# Residue replacements in a nanobody designed against a TusA family sulfurtransferase

Target, a TusA family sulfurtransferase from a Tissierellia bacterium: MMEVDVRGLSCPEPVMQVAAAIRSGAEEIVVLLSEAHSVANVKNYAIEHGYRVREATKGFDYLLTLEK

Starting nanobody (VHH): QVQLQESGGGLVQAGGSLRLSCAASGNTFDILRVGWYRQAPGKERELVASISISGSTYYADSVKGRFTISRDNAKNTVYLQMNSLKPEDTAVYYCAALVLQGGIVDSNREEAWSYWGQGTQVTVSS

Predicted starting complex, target first:
């Protein structure tokens, strides 16, 4: 299980870090993000790579749960 | 800083049940996962169960079907319901919290966990 915190990072860094976690073969990845456009980019990338995505908010941050 | 307080340990007969609680205080906003480790005398500490802020759970094979982890976000408290206890479950149980500020971690690794409680003894007698 992998946890990824990309809060405060700008495109393309959030997708790049999530891609690294996906390449590790993790079945579940939890991602913390601070920007809405990063959420969209990571979500699209994860779906393209066979993950189901659950989205939530926590305070001013976004939380994505990626599951195979 | 995060502080973790375990409770609910004790002596129980084999086949019995206990519920452990882990109350978190301090800067709990950044906690991504809470887990329970246990260490029996003469053995290495092992991850027993964990729960993420999204509700995703992990269980060691040795406890699957007997232990259930849950959380109450309003109370910042995580519970470990331990059913069908066996003498081999005898150990000190530690609550641990994973906090991440940037980067990537594998929560299966003991060094990924930033804060630890002092432990609560669970003793299962025959």
């Amino acid at each position: 299980m992998m946890e990824v915190d990309v809060r405060g990072l700008s495109c393309p860094e959030p997708v790049m870090q999530v891609a690294a976690a996906i390449r590790s073969g993790a079945e579940e990845i939890v991602v913390l993000l601070s920007e809405a456009h990063s959420v969209a980019n990571v979500k699209n990338y994860a779906i393209e790579h066979g993950y189901r995505v659950r989205e939530a908010t926590k305070g001013f941050d976004y939380l994505l749960t990626l599951e195979k | 800083q995060v502080q973790l307080q375990e409770s609910g340990g004790g002596l129980v007969q084999a086949g019995g049940s206990l519920r452990l609680s882990c109350a978190a205080s301090g800067n709990t906003f950044d906690i991504l996962r809470v887990g329970w480790y246990r260490q029996a005398p003469g053995k290495e500490r092992e991850l027993v169960a964990s729960i993420s802020i999204s509700g995703s759970t992990y269980y060691a094979d040795s406890v699957k079907g007997r232990f259930t982890i849950s959380r109450d976000n309003a109370k910042n408290t995580v519970y470990l319901q331990m059913n069908s206890l066996k003498p081999e479950d005898t150990a000190v149980y530690y609550c641990a919290a994973l906090v991440l500020q940037g980067g990537i971690v594998d929560s299966n690794r003991e060094e990924a966990w930033s804060y630890w409680g002092q432990g609560t003894q669970v003793t299962v007698s025959s």

The site comprised the target's N-terminal segment, Met1 to Asp5, and a neighbouring surface including Glu28, Lys58, Leu63 and Thr65. The binder's CDR3 loop ran along the N-terminal strand through backbone hydrogen bonds, while CDR1 and CDR2 covered Met1, Glu3 and the neighbouring surface. Residues are numbered sequentially along each chain, without an antibody numbering scheme.

All structures and binding effects were computed, not measured. Each variant was built from the running best and compared with it.

## 1. p.Leu100Asn/p.Gly103Asn

With p.Leu100Asn/p.Gly103Asn in CDR3, the nanobody was a far poorer predicted binder than the starting design. Leu100 had rested against target Glu3, Val4 and Asp5, and Gly103 had formed a backbone-to-backbone hydrogen bond with Asp5. The variant could not be placed reliably on the target. Lost nonpolar packing or crowding of the paired backbones could have been responsible.

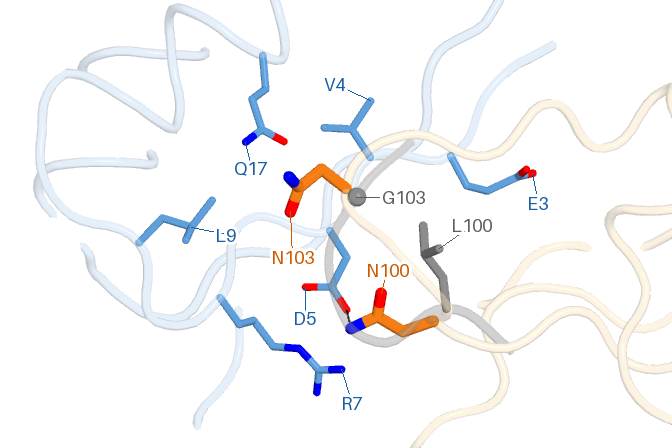
Replacements p.Leu100Asn/p.Gly103Asn near target Glu3, Val4 and Asp5, with old side chains gray, new ones orange and target residues blue. Here and below, any dashes link polar atoms that lie close in one sampled model; only those that persist from model to model count as bonds in the text.

## 2. p.Leu98Val/p.Gly103Asp

The CDR3 pair p.Leu98Val/p.Gly103Asp was predicted to destabilize the complex severely. Leu98 had only grazed target Glu3, whereas Gly103 had bonded to the backbone of target Asp5. No dependable binding geometry remained. An aspartate beside Asp5 plausibly added both bulk and charge repulsion, although the valine's effect could not be separated.

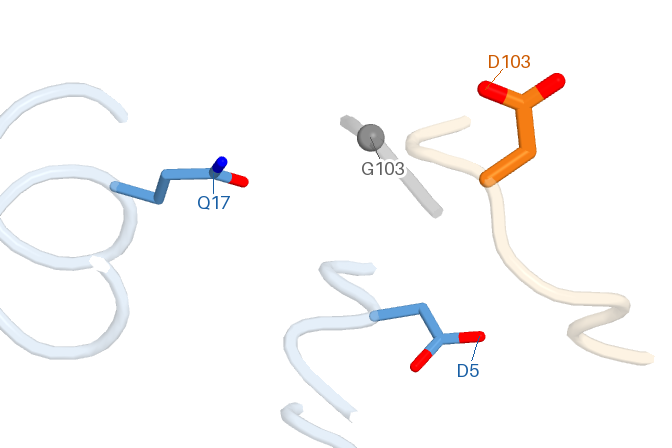
Replacement p.Gly103Asp with target Asp5 and Gln17.

## 3. p.Asn108Ser/p.Trp113Tyr

Variant p.Asn108Ser/p.Trp113Tyr, further along CDR3, outperformed the starting design in silico and became the running best. Serine, like asparagine, made only marginal contact with target Met1, and neither aromatic residue at binder position 113 touched the target consistently. Both side chains became smaller, but the contacts did not explain the gain or assign it to either replacement.

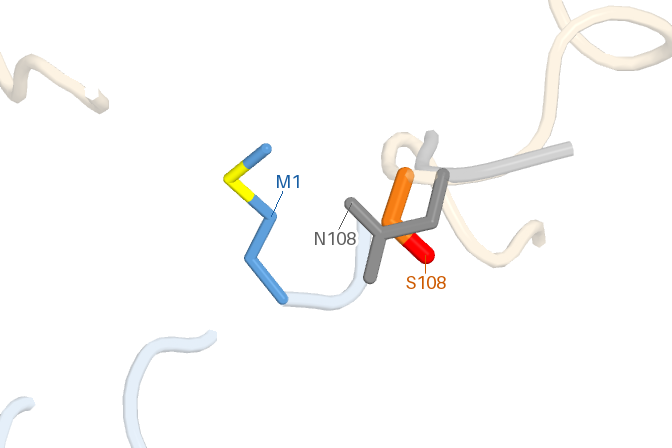
Replacement p.Asn108Ser beside target Met1.

## 4. p.Gly102Leu

The modelled interface deteriorated sharply with p.Gly102Leu. The backbone of this CDR3 glycine had hydrogen-bonded to target Asp5, and with leucine the binder's position became uncertain. Glycine fits tight spaces and permits unusual backbone angles, so a bulky side chain may have disturbed the loop's approach to the strand.

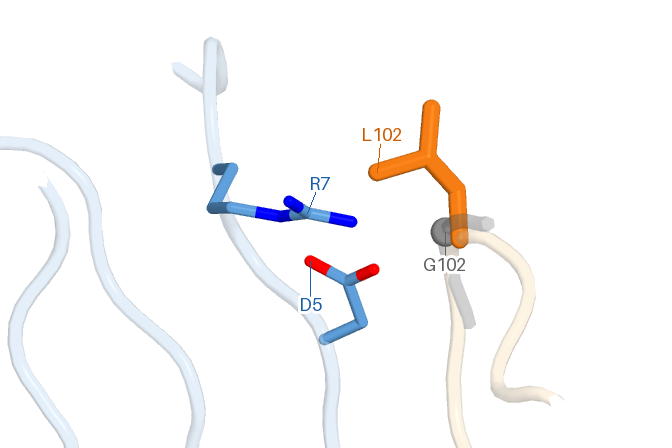
Replacement p.Gly102Leu with target Asp5 and Arg7.

## 5. p.Arg33Asp/p.Leu98Tyr

Combining CDR1 and CDR3 replacements, p.Arg33Asp/p.Leu98Tyr was predicted to bind much more weakly. In the running best, Arg33 formed a salt bridge with target Glu3, and Leu98 lay against the same residue. The variant yielded no trustworthy complex. Charge reversal probably turned attraction into repulsion, and the larger tyrosine may have added crowding.

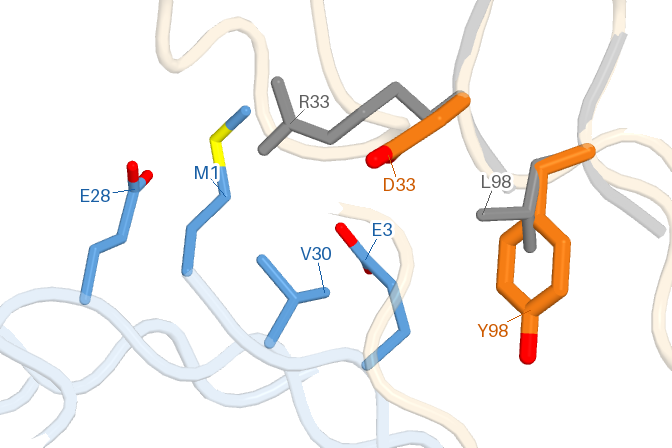
Variant p.Arg33Asp/p.Leu98Tyr laid onto the earlier design's pose, with target Met1, Glu3, Glu28 and Val30.

## 6. p.Leu98Glu/p.Gly103Arg

In silico, the CDR3 variant p.Leu98Glu/p.Gly103Arg underperformed by a wide margin. Leu98 had packed against target Glu3 and Gly103 had paired with target Asp5, but the new residues could not be positioned with confidence. Glutamate would bring like charge toward Glu3. Neutral, acidic and basic replacements of Gly103 had all accompanied large losses, suggesting a lack of room, although none was tested alone.

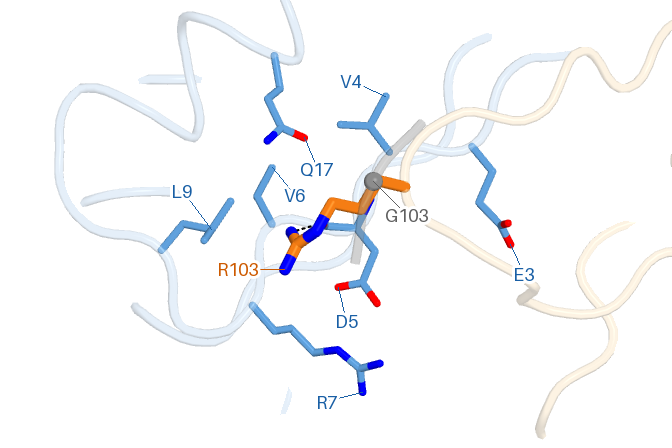
Replacement p.Gly103Arg with target Glu3 to Arg7, Leu9 and Gln17.

## 7. p.Gln101Tyr

Replacement p.Gln101Tyr in CDR3 gave a better predicted binder and was carried forward. Glutamine had lightly touched target Asp5, while tyrosine brushed both Asp5 and Arg7. An aromatic ring can interact favorably with arginine's guanidinium group, but such faint contact made this only a tentative explanation.

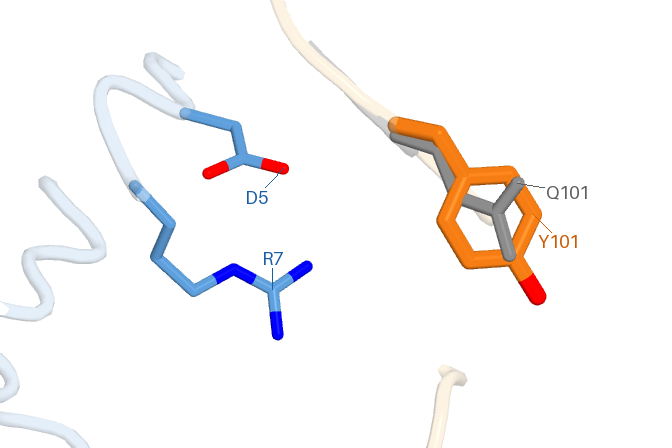
Replacement p.Gln101Tyr with target Asp5 and Arg7.

## 8. p.Ser108Gln

With p.Ser108Gln, the nanobody was predicted to bind more weakly. Either residue at this CDR3 position only skimmed target Met1, but the adjacent binder Ser107 lost a hydrogen bond to target Glu3. The longer side chain may have shifted this stretch of the loop, and Ser108 was retained.

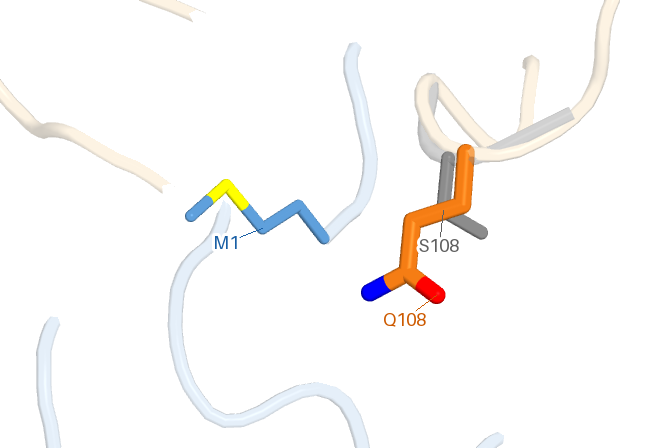
Replacement p.Ser108Gln beside target Met1.

## 9. p.Leu32Asn

The modelled interface improved with p.Leu32Asn in CDR1, which joined the running best. The binder's leucine had made glancing contact with Glu3 and Leu32 of the target. Asparagine kept only the light touch on Glu3, and binder Ser56 lost a hydrogen bond to target Arg54. A small polar residue may suit the acidic surroundings, but the contacts did not account for the improvement.

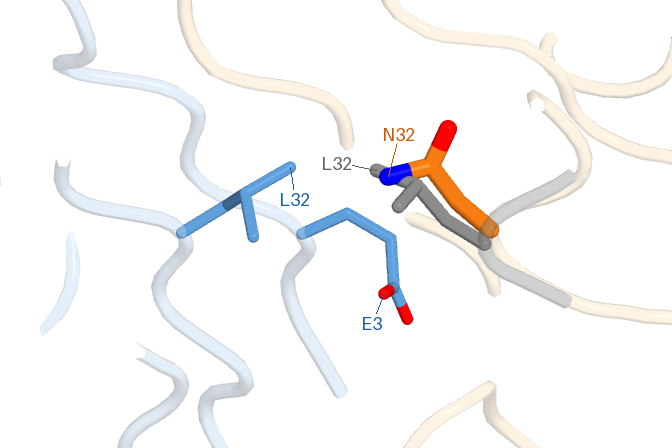
Binder replacement p.Leu32Asn with the target's Glu3 and Leu32.

## 10. p.Ser50Arg

The CDR2 variant p.Ser50Arg was a much poorer predicted binder. Arginine packed against target Met1, which serine had scarcely reached, and hydrogen bonds appeared from binder Asn32 to target Glu3 and from binder Ser56 to target Arg54. However, CDR3 residues Leu100 and Val105 lost their packing against target Val4 and Glu3, respectively. The added bulk may have loosened CDR3's fit, outweighing the new contacts.

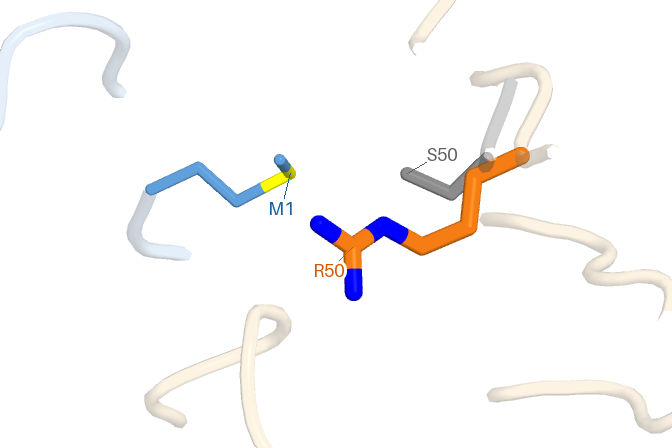
Replacement p.Ser50Arg beside target Met1.

## 11. p.Asn32Arg/p.Gly102Thr

Together, p.Asn32Arg/p.Gly102Thr were predicted to destabilize the complex strongly. In CDR1, asparagine's slight contact with target Glu3 gave way to an arginine that formed a salt bridge with target Asp5 and packed against target Leu32, but lay close to the positive target Arg7. In CDR3, Thr102 kept the backbone hydrogen bond to Asp5 and reached target Leu9.

Elsewhere, binder Arg33 gained packing against Glu3, while binder Phe29 lost its backbone hydrogen bond to target Lys58. Charge repulsion, strain from replacing glycine, or both may have outweighed the additions.

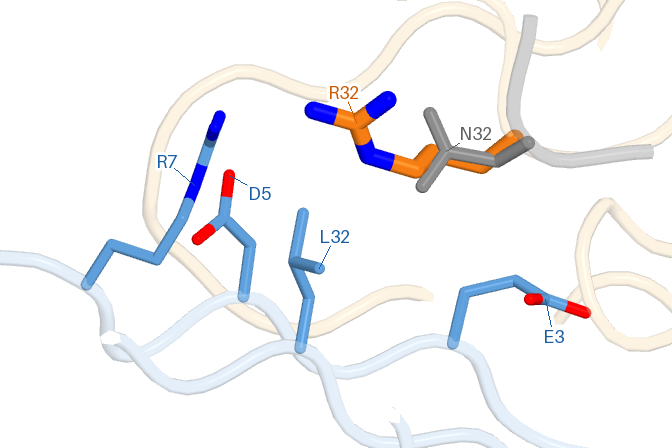
Replacement p.Asn32Arg with target Glu3, Asp5, Arg7 and Leu32.

## 12. p.Asp106Val

Predicted binding was far weaker after p.Asp106Val in CDR3. Aspartate had rested against target Met2, and the valine variant had no well-defined placement. Although valine might seem a natural partner for methionine, its branching could have disturbed the flanking binder residues Val105 and Ser107, which paired with the target backbone.

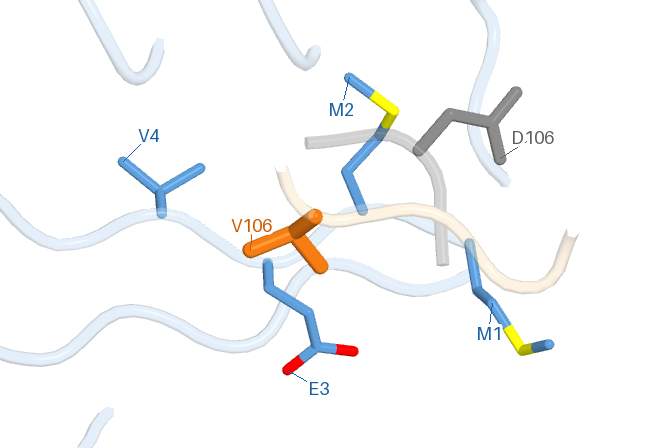
Variant p.Asp106Val laid onto the earlier design's pose, with target Met1 to Val4.

## 13. p.Ile104Asn

Variant p.Ile104Asn underperformed the running best in silico. This CDR3 isoleucine had packed against Val4 on the target's strand and Gln17 on its helix. Asparagine kept Val4 but exchanged Gln17 for Met2. A nonpolar side chain probably filled the space between strand and helix better than an amide, which is costly to remove from water.

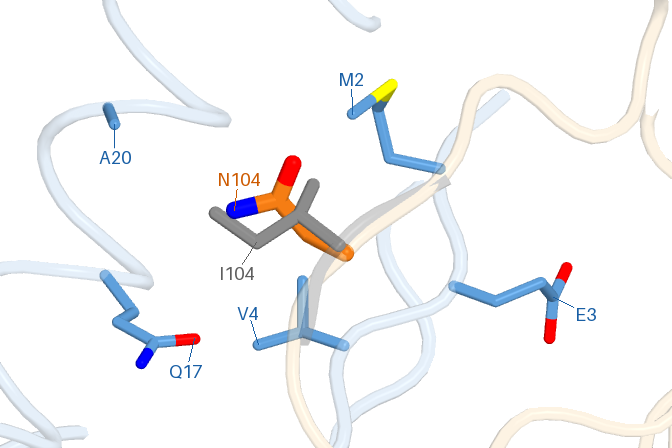
Replacement p.Ile104Asn with target Met2, Val4, Gln17 and Ala20.

## 14. p.Val34Thr/p.Ser107Ala

The pair p.Val34Thr/p.Ser107Ala was predicted to stabilize the complex, and both replacements were kept. Position 34 in CDR1 had no persistent target contact before or after. In CDR3, Ala107 preserved the backbone pairing with target Met1 and packed against it, giving up serine's additional hydrogen bonds to the Met1 backbone and target Glu3. Packing against Glu3 by binder residues 105 and 107 also disappeared. The serine hydroxyl thus appeared dispensable here, although neither replacement could be credited alone.

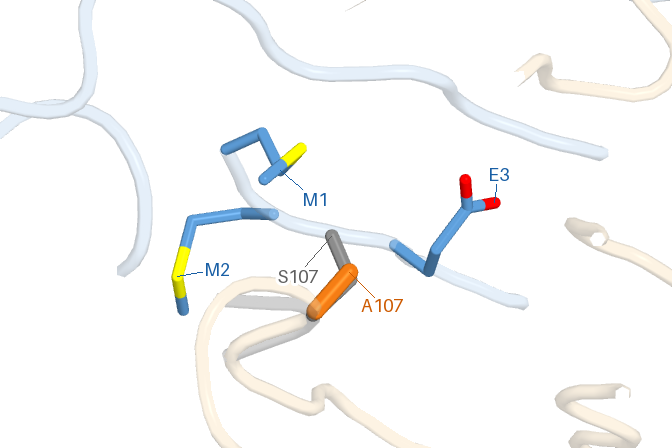
Replacement p.Ser107Ala with target Met1, Met2 and Glu3.

## 15. p.Ser52Ala

Replacement p.Ser52Ala in CDR2 left predicted binding essentially unchanged and was not adopted. Serine had been in marginal contact with target Glu3, Glu28 and Val30, and alanine still grazed Glu3 and Val30. The hydroxyl apparently contributed little.

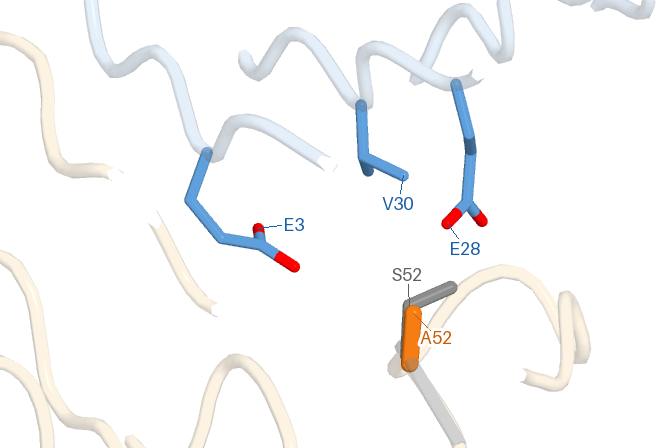
Replacement p.Ser52Ala with target Glu3, Glu28 and Val30.

## 16. p.Ile53Tyr

The CDR2 variant p.Ile53Tyr roughly matched the running best in silico, so isoleucine stayed. Both side chains lay against target Lys58 and Leu63. The backbones of binder Ile31 and Ser54 gained hydrogen bonds to target Lys58 and Arg54, respectively, without net benefit. This patch seemed to accept aliphatic or aromatic packing.

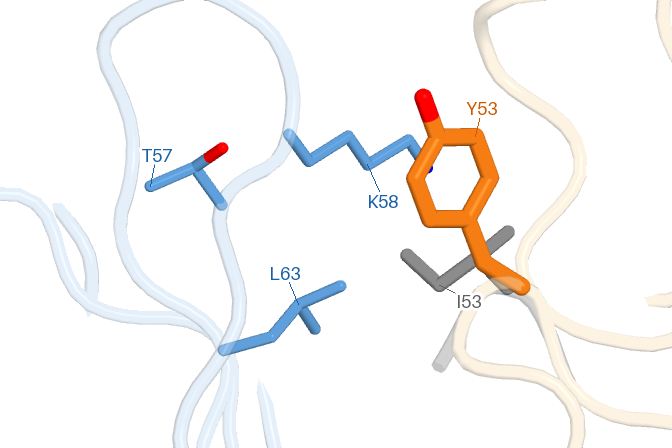
Replacement p.Ile53Tyr with target Thr57, Lys58 and Leu63.

## 17. p.Arg33Tyr

With p.Arg33Tyr in CDR1, the modelled interface deteriorated drastically. Arginine had packed against target Met1 while forming salt bridges with target Glu3 and Glu28. No reliable bound arrangement emerged with tyrosine, which offers packing surface but no positive charge. Together with the earlier aspartate variant, this suggested that the acidic patch needed a cationic partner.

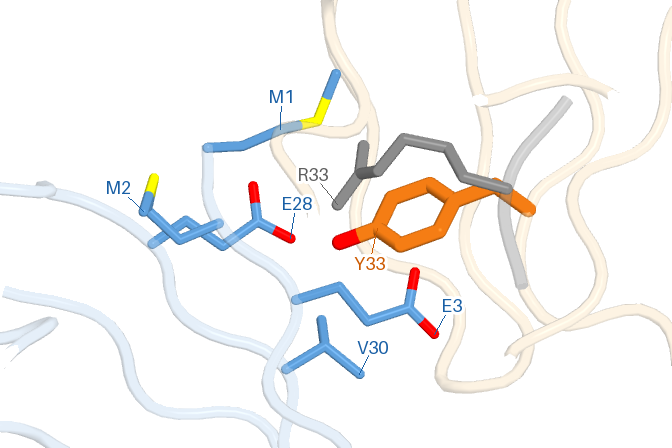
Replacement p.Arg33Tyr with target Met1, Glu3, Glu28 and Val30.

## 18. p.Tyr58Gly

Replacement p.Tyr58Gly in CDR2 produced a far poorer predicted binder. Tyrosine had lain against target Met1, whereas glycine made no lasting contact. Aromatic rings pack well against methionine, so removing the ring probably left Met1 less enclosed. Added backbone flexibility may also have contributed.

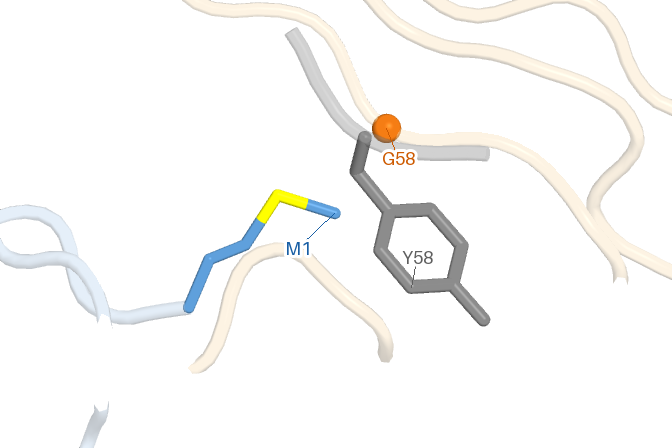
Replacement p.Tyr58Gly beside target Met1.

## Final design and target preferences

The overall best was variant 14, which carried p.Leu32Asn/p.Val34Thr/p.Gln101Tyr/p.Ser107Ala/p.Asn108Ser/p.Trp113Tyr. It was predicted to bind much more tightly than the starting design, with a confidently modelled interface.

Final nanobody: QVQLQESGGGLVQAGGSLRLSCAASGNTFDINRTGWYRQAPGKERELVASISISGSTYYADSVKGRFTISRDNAKNTVYLQMNSLKPEDTAVYYCAALVLYGGIVDASREEAYSYWGQGTQVTVSS

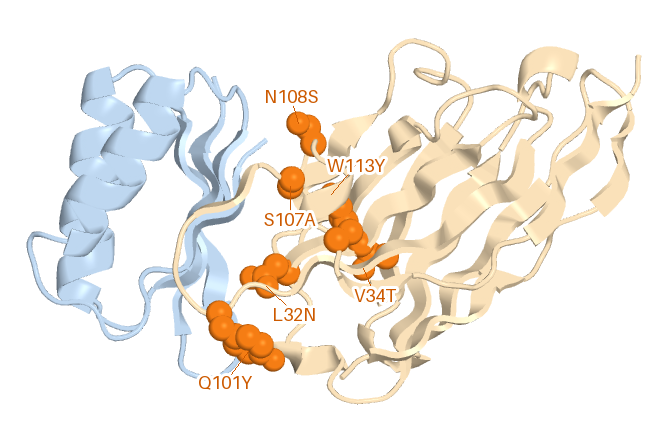
The final complex, with the target pale blue, the binder pale orange and side chains that differ from the start as orange spheres.

The predictions favored a CDR3 whose backbone followed the target's N-terminal segment, with Gly102 and Gly103 bonding to target Asp5, Val105 to Glu3, and Ala107 to Met1. Along this loop, they favored keeping the glycines, a nonpolar residue at 104 and aspartate at 106, with tyrosine at 101 and small side chains at 107 and 108. Leu98 and Leu100 supplied packing, although binder positions 98, 100, 103 and 107 were changed only in combinations.

Outside CDR3, the predictions favored positive Arg33 facing target Glu3 and Glu28, aromatic Tyr58 against target Met1, a small polar residue at 32, and isoleucine or tyrosine at 53. Binder Phe29, Ser54 and Ser56 contacted target Lys58, Thr65 and Glu28, respectively, but were not varied.

The predictions argued against replacing the paired CDR3 glycines or Asp106, removing the charge at 33 or the ring at 58, and placing a bulky arginine at 50. Extra contacts, even a new salt bridge, did not ensure tighter predicted binding.